The target, flagellar protein FliT from Gilvimarinus: MTDDSTSGTADNSALARQFSLAIKASDELLQLASSERWQDFERQFRQRDALLQRIDAEVTGLLPLSEQDSVIISEKLKQLRELNDQILTVAERSKSAALGELAKDRSARKALAAYNKP

The starting binder, a nanobody numbered sequentially along its chain: EVQLVESGGGLVQPGGSLRLSCTASGMTLIPFPMGWYRQAPGNQRELAATITDDGVTNYADSVKGRFTISRDKNTVYLQMNSLKPEDTAVYYCHLRIFLLSSPNLDYWGQGTQVTVSS

The predicted pose of the binder on its target:
Amino acid sequence: MTDDSTSGTADNSALARQFSLAIKASDELLQLASSERWQDFERQFRQRDALLQRIDAEVTGLLPLSEQDSVIISEKLKQLRELNDQILTVAERSKSAALGELAKDRSARKALAAYNKP
Amino acid sequence: EVQLVESGGGLVQPGGSLRLSCTASGMTLIPFPMGWYRQAPGNQRELAATITDDGVTNYADSVKGRFTISRDKNTVYLQMNSLKPEDTAVYYCHLRIFLLSSPNLDYWGQGTQVTVSS
């Protein structure tokens, strides 16, 4: 493997690929929802959730971040958080009990460290 | 490993001022919000002020107009003016890392005592 890119970019290249896969999966979920293909949506929702967990682990393992990594990773996390909020809203508004439970479970896991302002 | 180190607490007369600082170890830029919480004896820890990595600030009503939060790279400051006895508390630096599917991560400093007395 010849690599004239910086060593930091090699690690970030794998993470960048995972961000790209998650963004693509997010767009596909929104398309499935607009077409009311809820069985396919549920399957891909679960697959995307696993990918998001892997991204979380990778980001956590890189802490604390360099200045360059901070800019790139911050932008991608913000983009995915916005897409994730849309997808959770769509999943909760579906009439599928299974999707509703998945969306509530993910929201509960996310909220555990972030309770709540009074 | 991310660590937060506070300084600047102390004893001051009512109407006085103090400036707290908090440095995240080993980093020059953190893409996540930081802030200050405080805890008086017998009370729950409460938010005083937060600042995002791009400079958006929020304040608790009890300190608005008297406290100013600012940030320079990996260091966050809290300028506390017109201090009152009810501001007496341990002040904790806080960093929140928002994750996509996992619970958010919260990092706290050791706390610095601010005492405003007679």

The site was mostly helical. The binder's CDR3 lay against target L52, I55, D56, L77 and L80 and reached across to R109 and K110, while CDR1 met target S74 and the loop around P64. All structures and binding effects described here were computed, not measured. Each variant was compared with the parent sequence, meaning the best design up to that point.

With T to D at position 28 and S to A at position 101, predicted binding came out stronger than for the starting binder. In CDR1, D28 gained a backbone hydrogen bond to target S70 and packed against E67 despite their like charges. In CDR3, A101 gave up serine's hydrogen bonds to target D49 and R109 but rested its methyl group on L52, keeping the backbone bond to D56. Binder L100 lost its bond to target N84. Neither change could be credited alone, and both were carried forward.

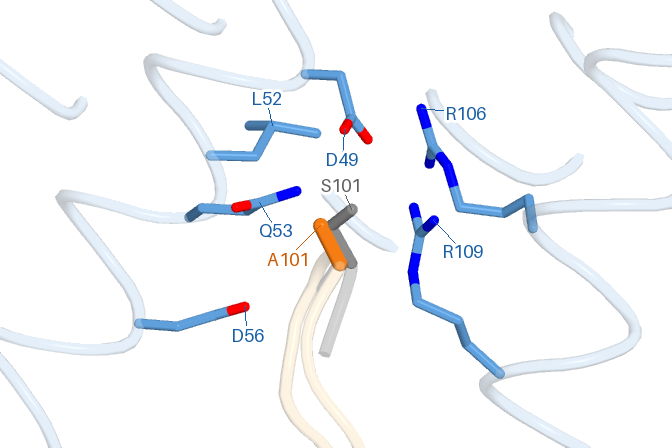
S to A at position 101 near target D49, L52, D56 and R109, with the old side chain gray, the new one orange and target residues blue. Dashes in these pictures mark polar contacts in a single prediction; the text follows the consensus of the predictions, so the two can differ.

Changing P to R at position 103 seemed to diminish predicted affinity sharply. This CDR3 proline had only grazed target R109, and the variant had no reliable pose. Arginine may have removed useful loop rigidity while placing one positive charge beside another.

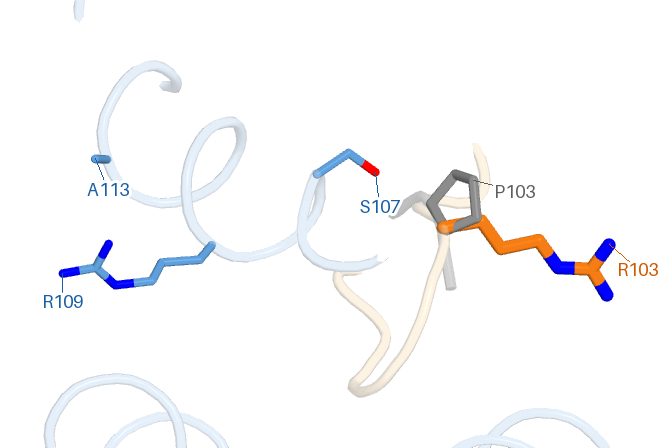
P to R at position 103, beside target R109 and A113.

Predicted affinity following G to N at position 26 turned out far lower. G26, in CDR1, had lain at the edge of target P64, and the variant could not be placed with confidence. Glycine may have allowed a backbone shape or close approach that a side chain hindered.

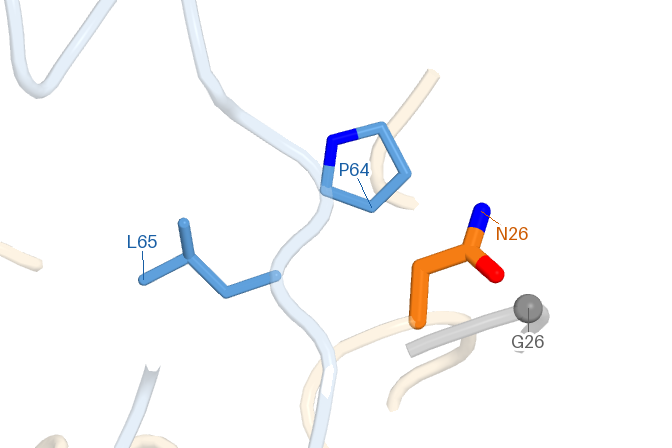
G to N at position 26, laid onto the parent's pose near target P64 and L65.

Together, L to R at position 99 and L to W at position 105 rendered the binder much less potent in the prediction. These CDR3 leucines had packed against target D56 and T60 respectively, and the L99 backbone had bonded to K110. No dependable pose emerged, so either the added charge or the bulky ring could have been responsible.

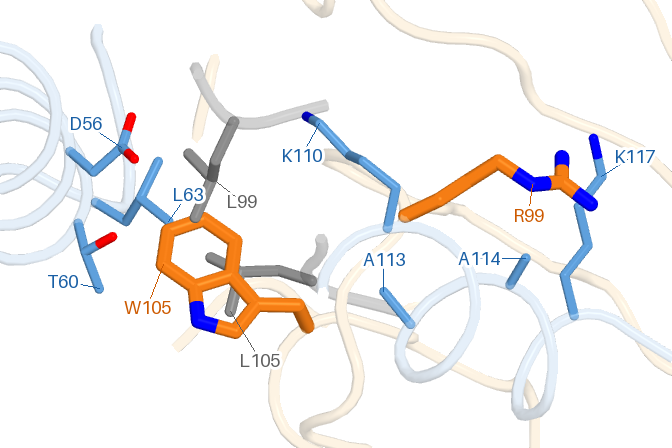
L to R at position 99 and L to W at position 105, laid onto the parent's pose near target D56, T60 and K110.

With A to G at position 101, computed binding came out far weaker than for the parent sequence, and the pose was uncertain. Removing a single methyl group took away the side chain that had touched target L52, and probably also loosened the backbone that bonded to D56.

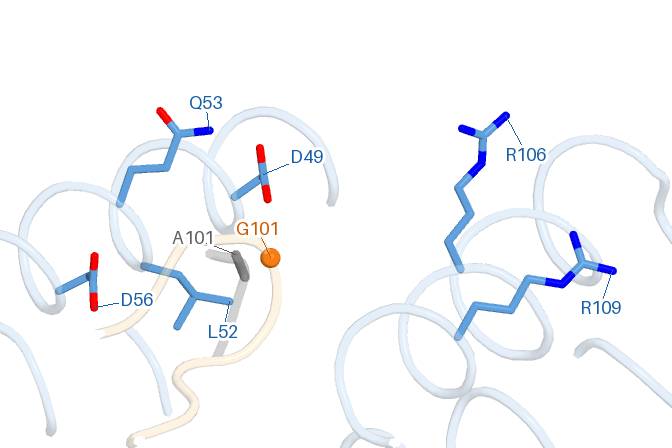
A to G at position 101, near target L52 and D56.

Combining P to L at position 31 with N to I at position 104 seemed to cut predicted affinity severely. Binder P31 had rested on target S70 and S74, while N104 had only brushed K110. Both replacements set hydrophobic groups beside polar residues, but without a trustworthy pose the cause remained open.

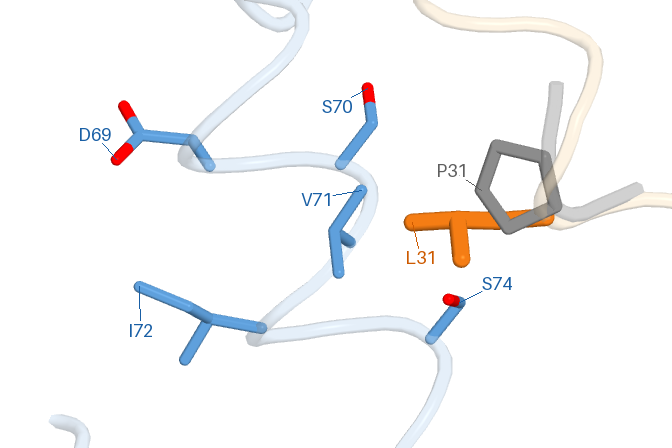
P to L at position 31, laid onto the parent's pose near target S70 and S74.

Predicted affinity following F to P at position 98 and N to D at position 104 turned out far higher. P98 packed on target R81 as phenylalanine had, and added a backbone hydrogen bond to it. D104 turned a glancing contact with target K110 into a salt bridge. Elsewhere, binder K73 paired with target E67 and binder L100 regained its bond to N84, though M27 lost touch with target L65. A stiffer CDR3 and better charge pairing could both have helped, and the two changes entered the parent sequence.

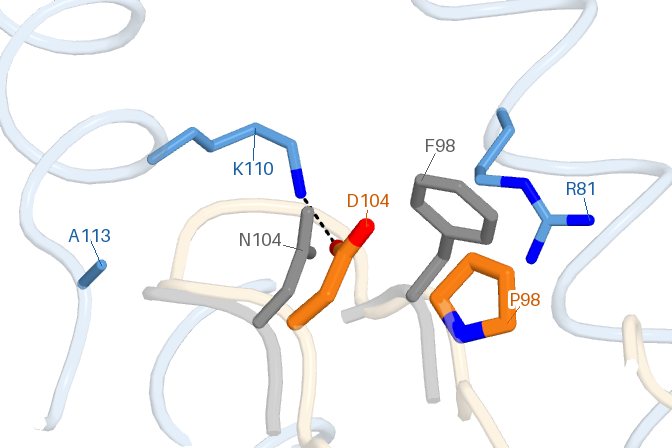
F to P at position 98 and N to D at position 104, with target R81 and K110.

Changing V to I at position 56 rendered the binder more potent in the prediction, and it was kept. Neither residue at this CDR2 position made steady contact with the target, and the only other difference was that binder R45 left target P118. The contacts did not explain the gain.

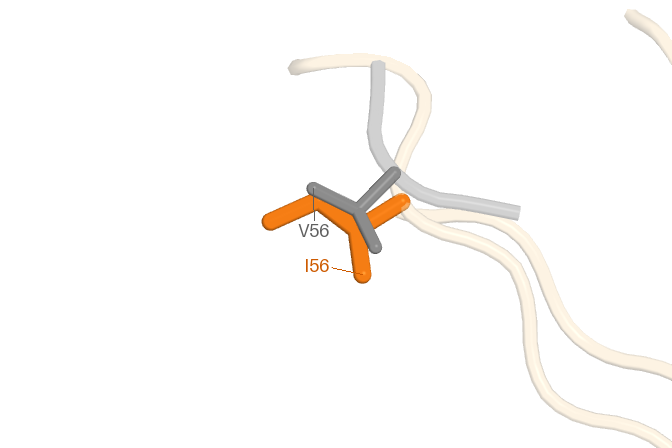
V to I at binder position 56, with no target residue close enough to be drawn.

With L to M at position 105, modelled binding came out much weaker than for the parent sequence. Methionine still packed on target T60, and binder F32 even gained contact with target L77. Leucine's branched, less flexible shape may have fitted better, but the contacts gave no clear reason.

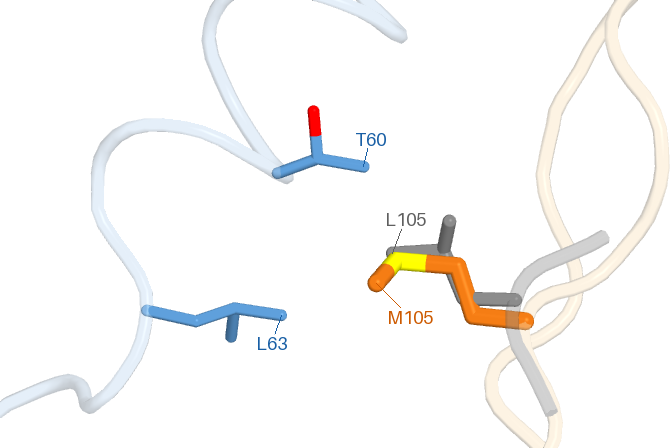
L to M at position 105, beside target T60 and L63.

The pairing of P to K at position 98 and L to R at position 100 seemed to lower predicted affinity greatly, leaving no credible pose. Binder L100 had sat among target L52, I55, L77 and L80, a hydrophobic patch ill suited to a charge. Lysine at 98 would also have faced the like charge of target R81, so either change could have done the damage.

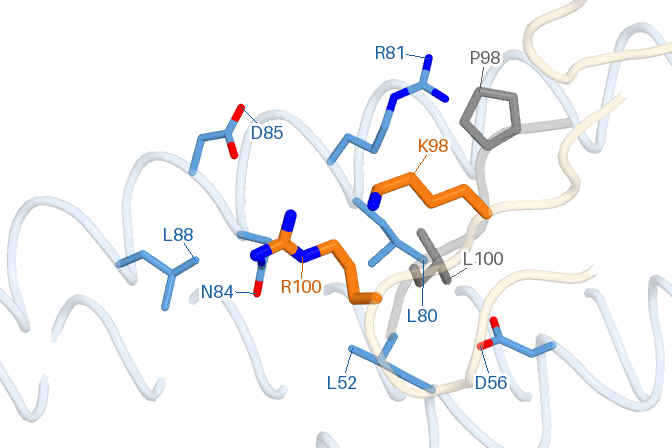
L to R at position 100 and P to K at position 98, with target L52, D56, L80 and R81.

Computed affinity following L to N at position 29 and A to W at position 101 turned out far lower. N29 stayed against target E67 but lost leucine's backbone bond to S70, and the salt bridge from binder K73 to E67 disappeared. W101 spread across target D49, L52, Q53, R106 and R109, yet lost alanine's backbone bond to R109. Binder D106 also reached target K117. The wider contact may not have repaid the lost polar bonds.

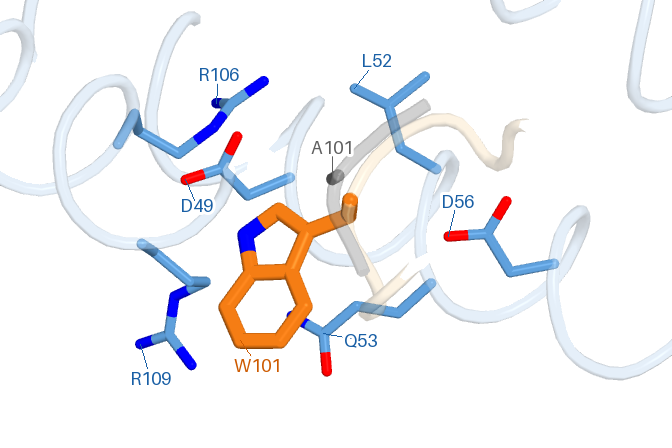
A to W at position 101, among target D49, L52, Q53, R106 and R109.

Introducing S to L at position 102 and Y to N at position 107 rendered the binder far less potent in the prediction, with no settled pose. Binder S102 had bonded to target D56 through both hydroxyl and backbone, and to K110 through its backbone, whereas Y107 had only skimmed target L63. Losing the hydroxyl was the likelier cause, though this variant did not isolate it.

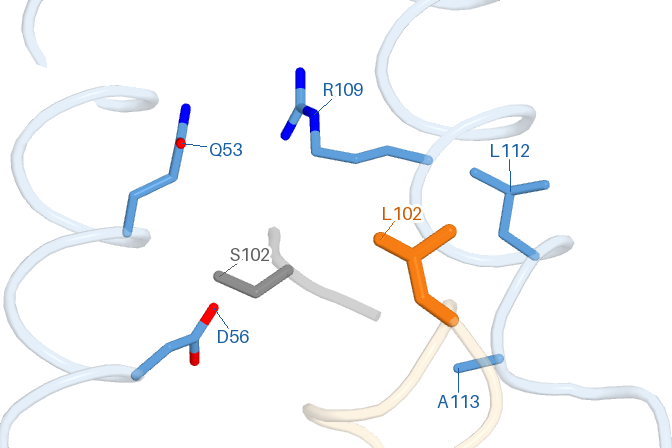
S to L at position 102, laid onto the parent's pose near target D56 and R109.

With S to P at position 102, predicted binding came out far weaker than for the parent sequence. Proline, which has neither a hydroxyl nor a backbone NH, packed on target R109 and K110 but kept none of serine's hydrogen bonds. Binder L29 and L99 lost their backbone bonds to target S70 and K110, and A101 left target L52. The serine's grip on D56 appeared to hold its neighbors in place.

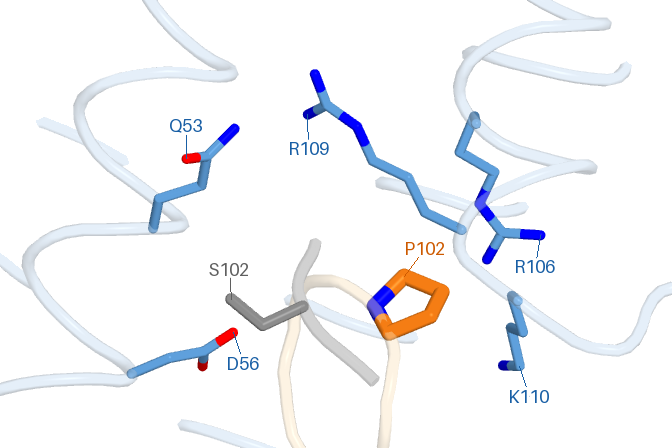
S to P at position 102, near target D56, R109 and K110.

Changing G to S at position 26 seemed to diminish predicted affinity. Serine packed against target P64, which glycine had only brushed, while binder D28 and R45 gained contact with target E67 and P118. These additions did not account for the decline, but as with asparagine, the position appeared to prefer having no side chain.

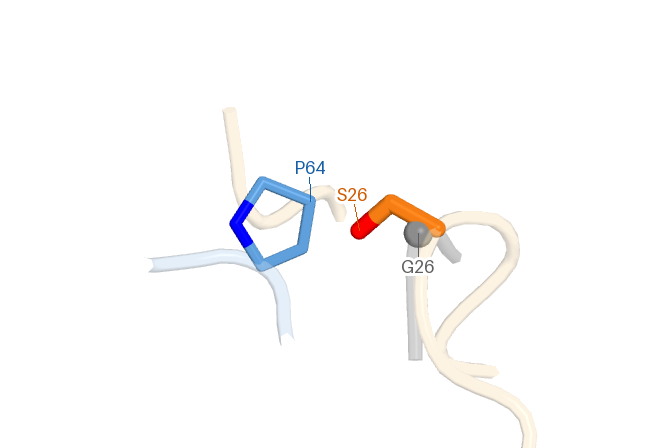
G to S at position 26, beside target P64.

Modelled affinity following D to L at position 54 and L to A at position 105 turned out lower. In CDR2, L54 just reached target K78, where aspartate had made no steady contact. A105 kept only a faint touch on target T60, although binder L99 moved onto T60 and binder V2 and Y107 onto L63. Thinner packing at 105 or the lost negative charge near K78 could have explained it.

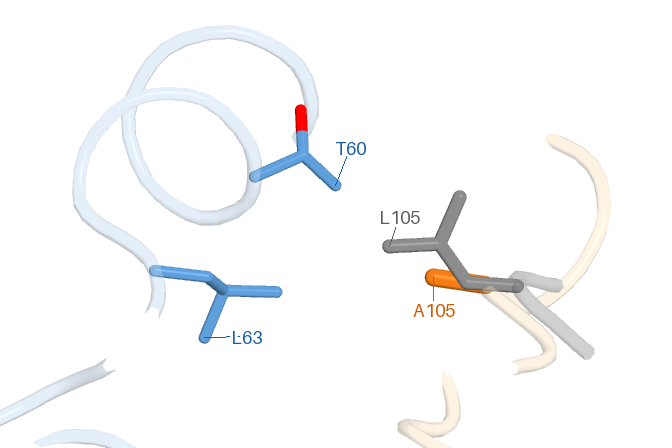
L to A at position 105, beside target T60 and L63.

Making F to P at position 32 and L to M at position 99 rendered the binder much less potent in the prediction. M99 retained leucine's contacts with target D56 and K110, but P32 lost phenylalanine's packing on S74. The pose shifted: binder V2 and M27 left target P64, and binder L29 moved from target E67 to L63. This suggested a disturbed CDR1, without clearing the methionine.

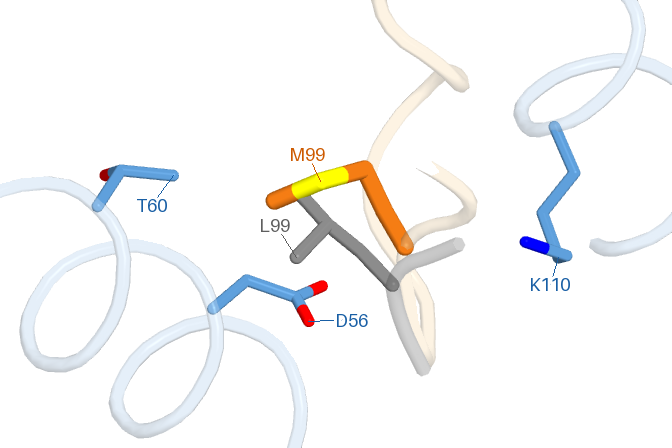
L to M at position 99, near target D56, T60 and K110.

The best design overall carried D28, I56, P98, A101 and D104. It was predicted to bind far better than the starting binder, with a confidently modelled interface.

Its sequence was: EVQLVESGGGLVQPGGSLRLSCTASGMDLIPFPMGWYRQAPGNQRELAATITDDGITNYADSVKGRFTISRDKNTVYLQMNSLKPEDTAVYYCHLRIPLLASPDLDYWGQGTQVTVSS

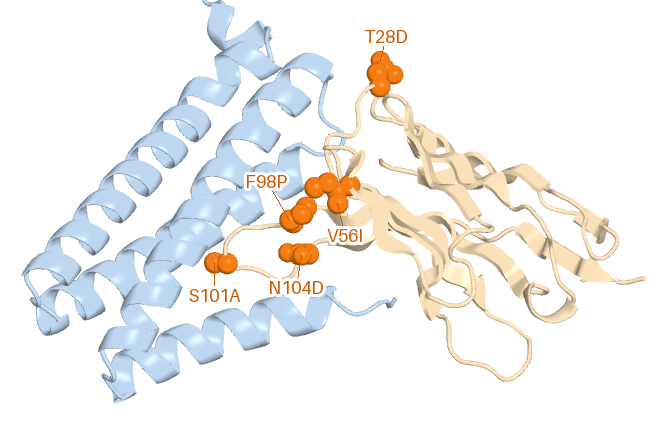
The whole final complex, with the target pale blue, the binder pale orange and side chains that differ from the start as orange spheres.

Against this target, the predictions favored a CDR3 that combined hydrophobic packing with well-placed hydrogen bonds. Binder L100 filled the patch formed by target L52, I55, L77 and L80, while the backbone from 100 to 102 and the S102 hydroxyl held target D56. Position 101 did best with a small methyl group against target L52, position 103 with proline, and position 105 with leucine against target T60. Proline at 98 by target R81 and an acid at 104 by target K110 were favored as a pair.

Around that core, the preferred designs kept glycine at binder position 26 and laid L29, P31 and F32 along target E67, S70 and S74, with salt bridges from binder D53 to target K78 and binder K73 to target E67. The predictions argued against side chains at 26, losing the hydroxyl at 102, and glycine at 101. They also disfavored every variant that put bulk at 101 or positive charge into CDR3, though most of those carried a second change. Extra contacts alone were a poor guide to predicted affinity.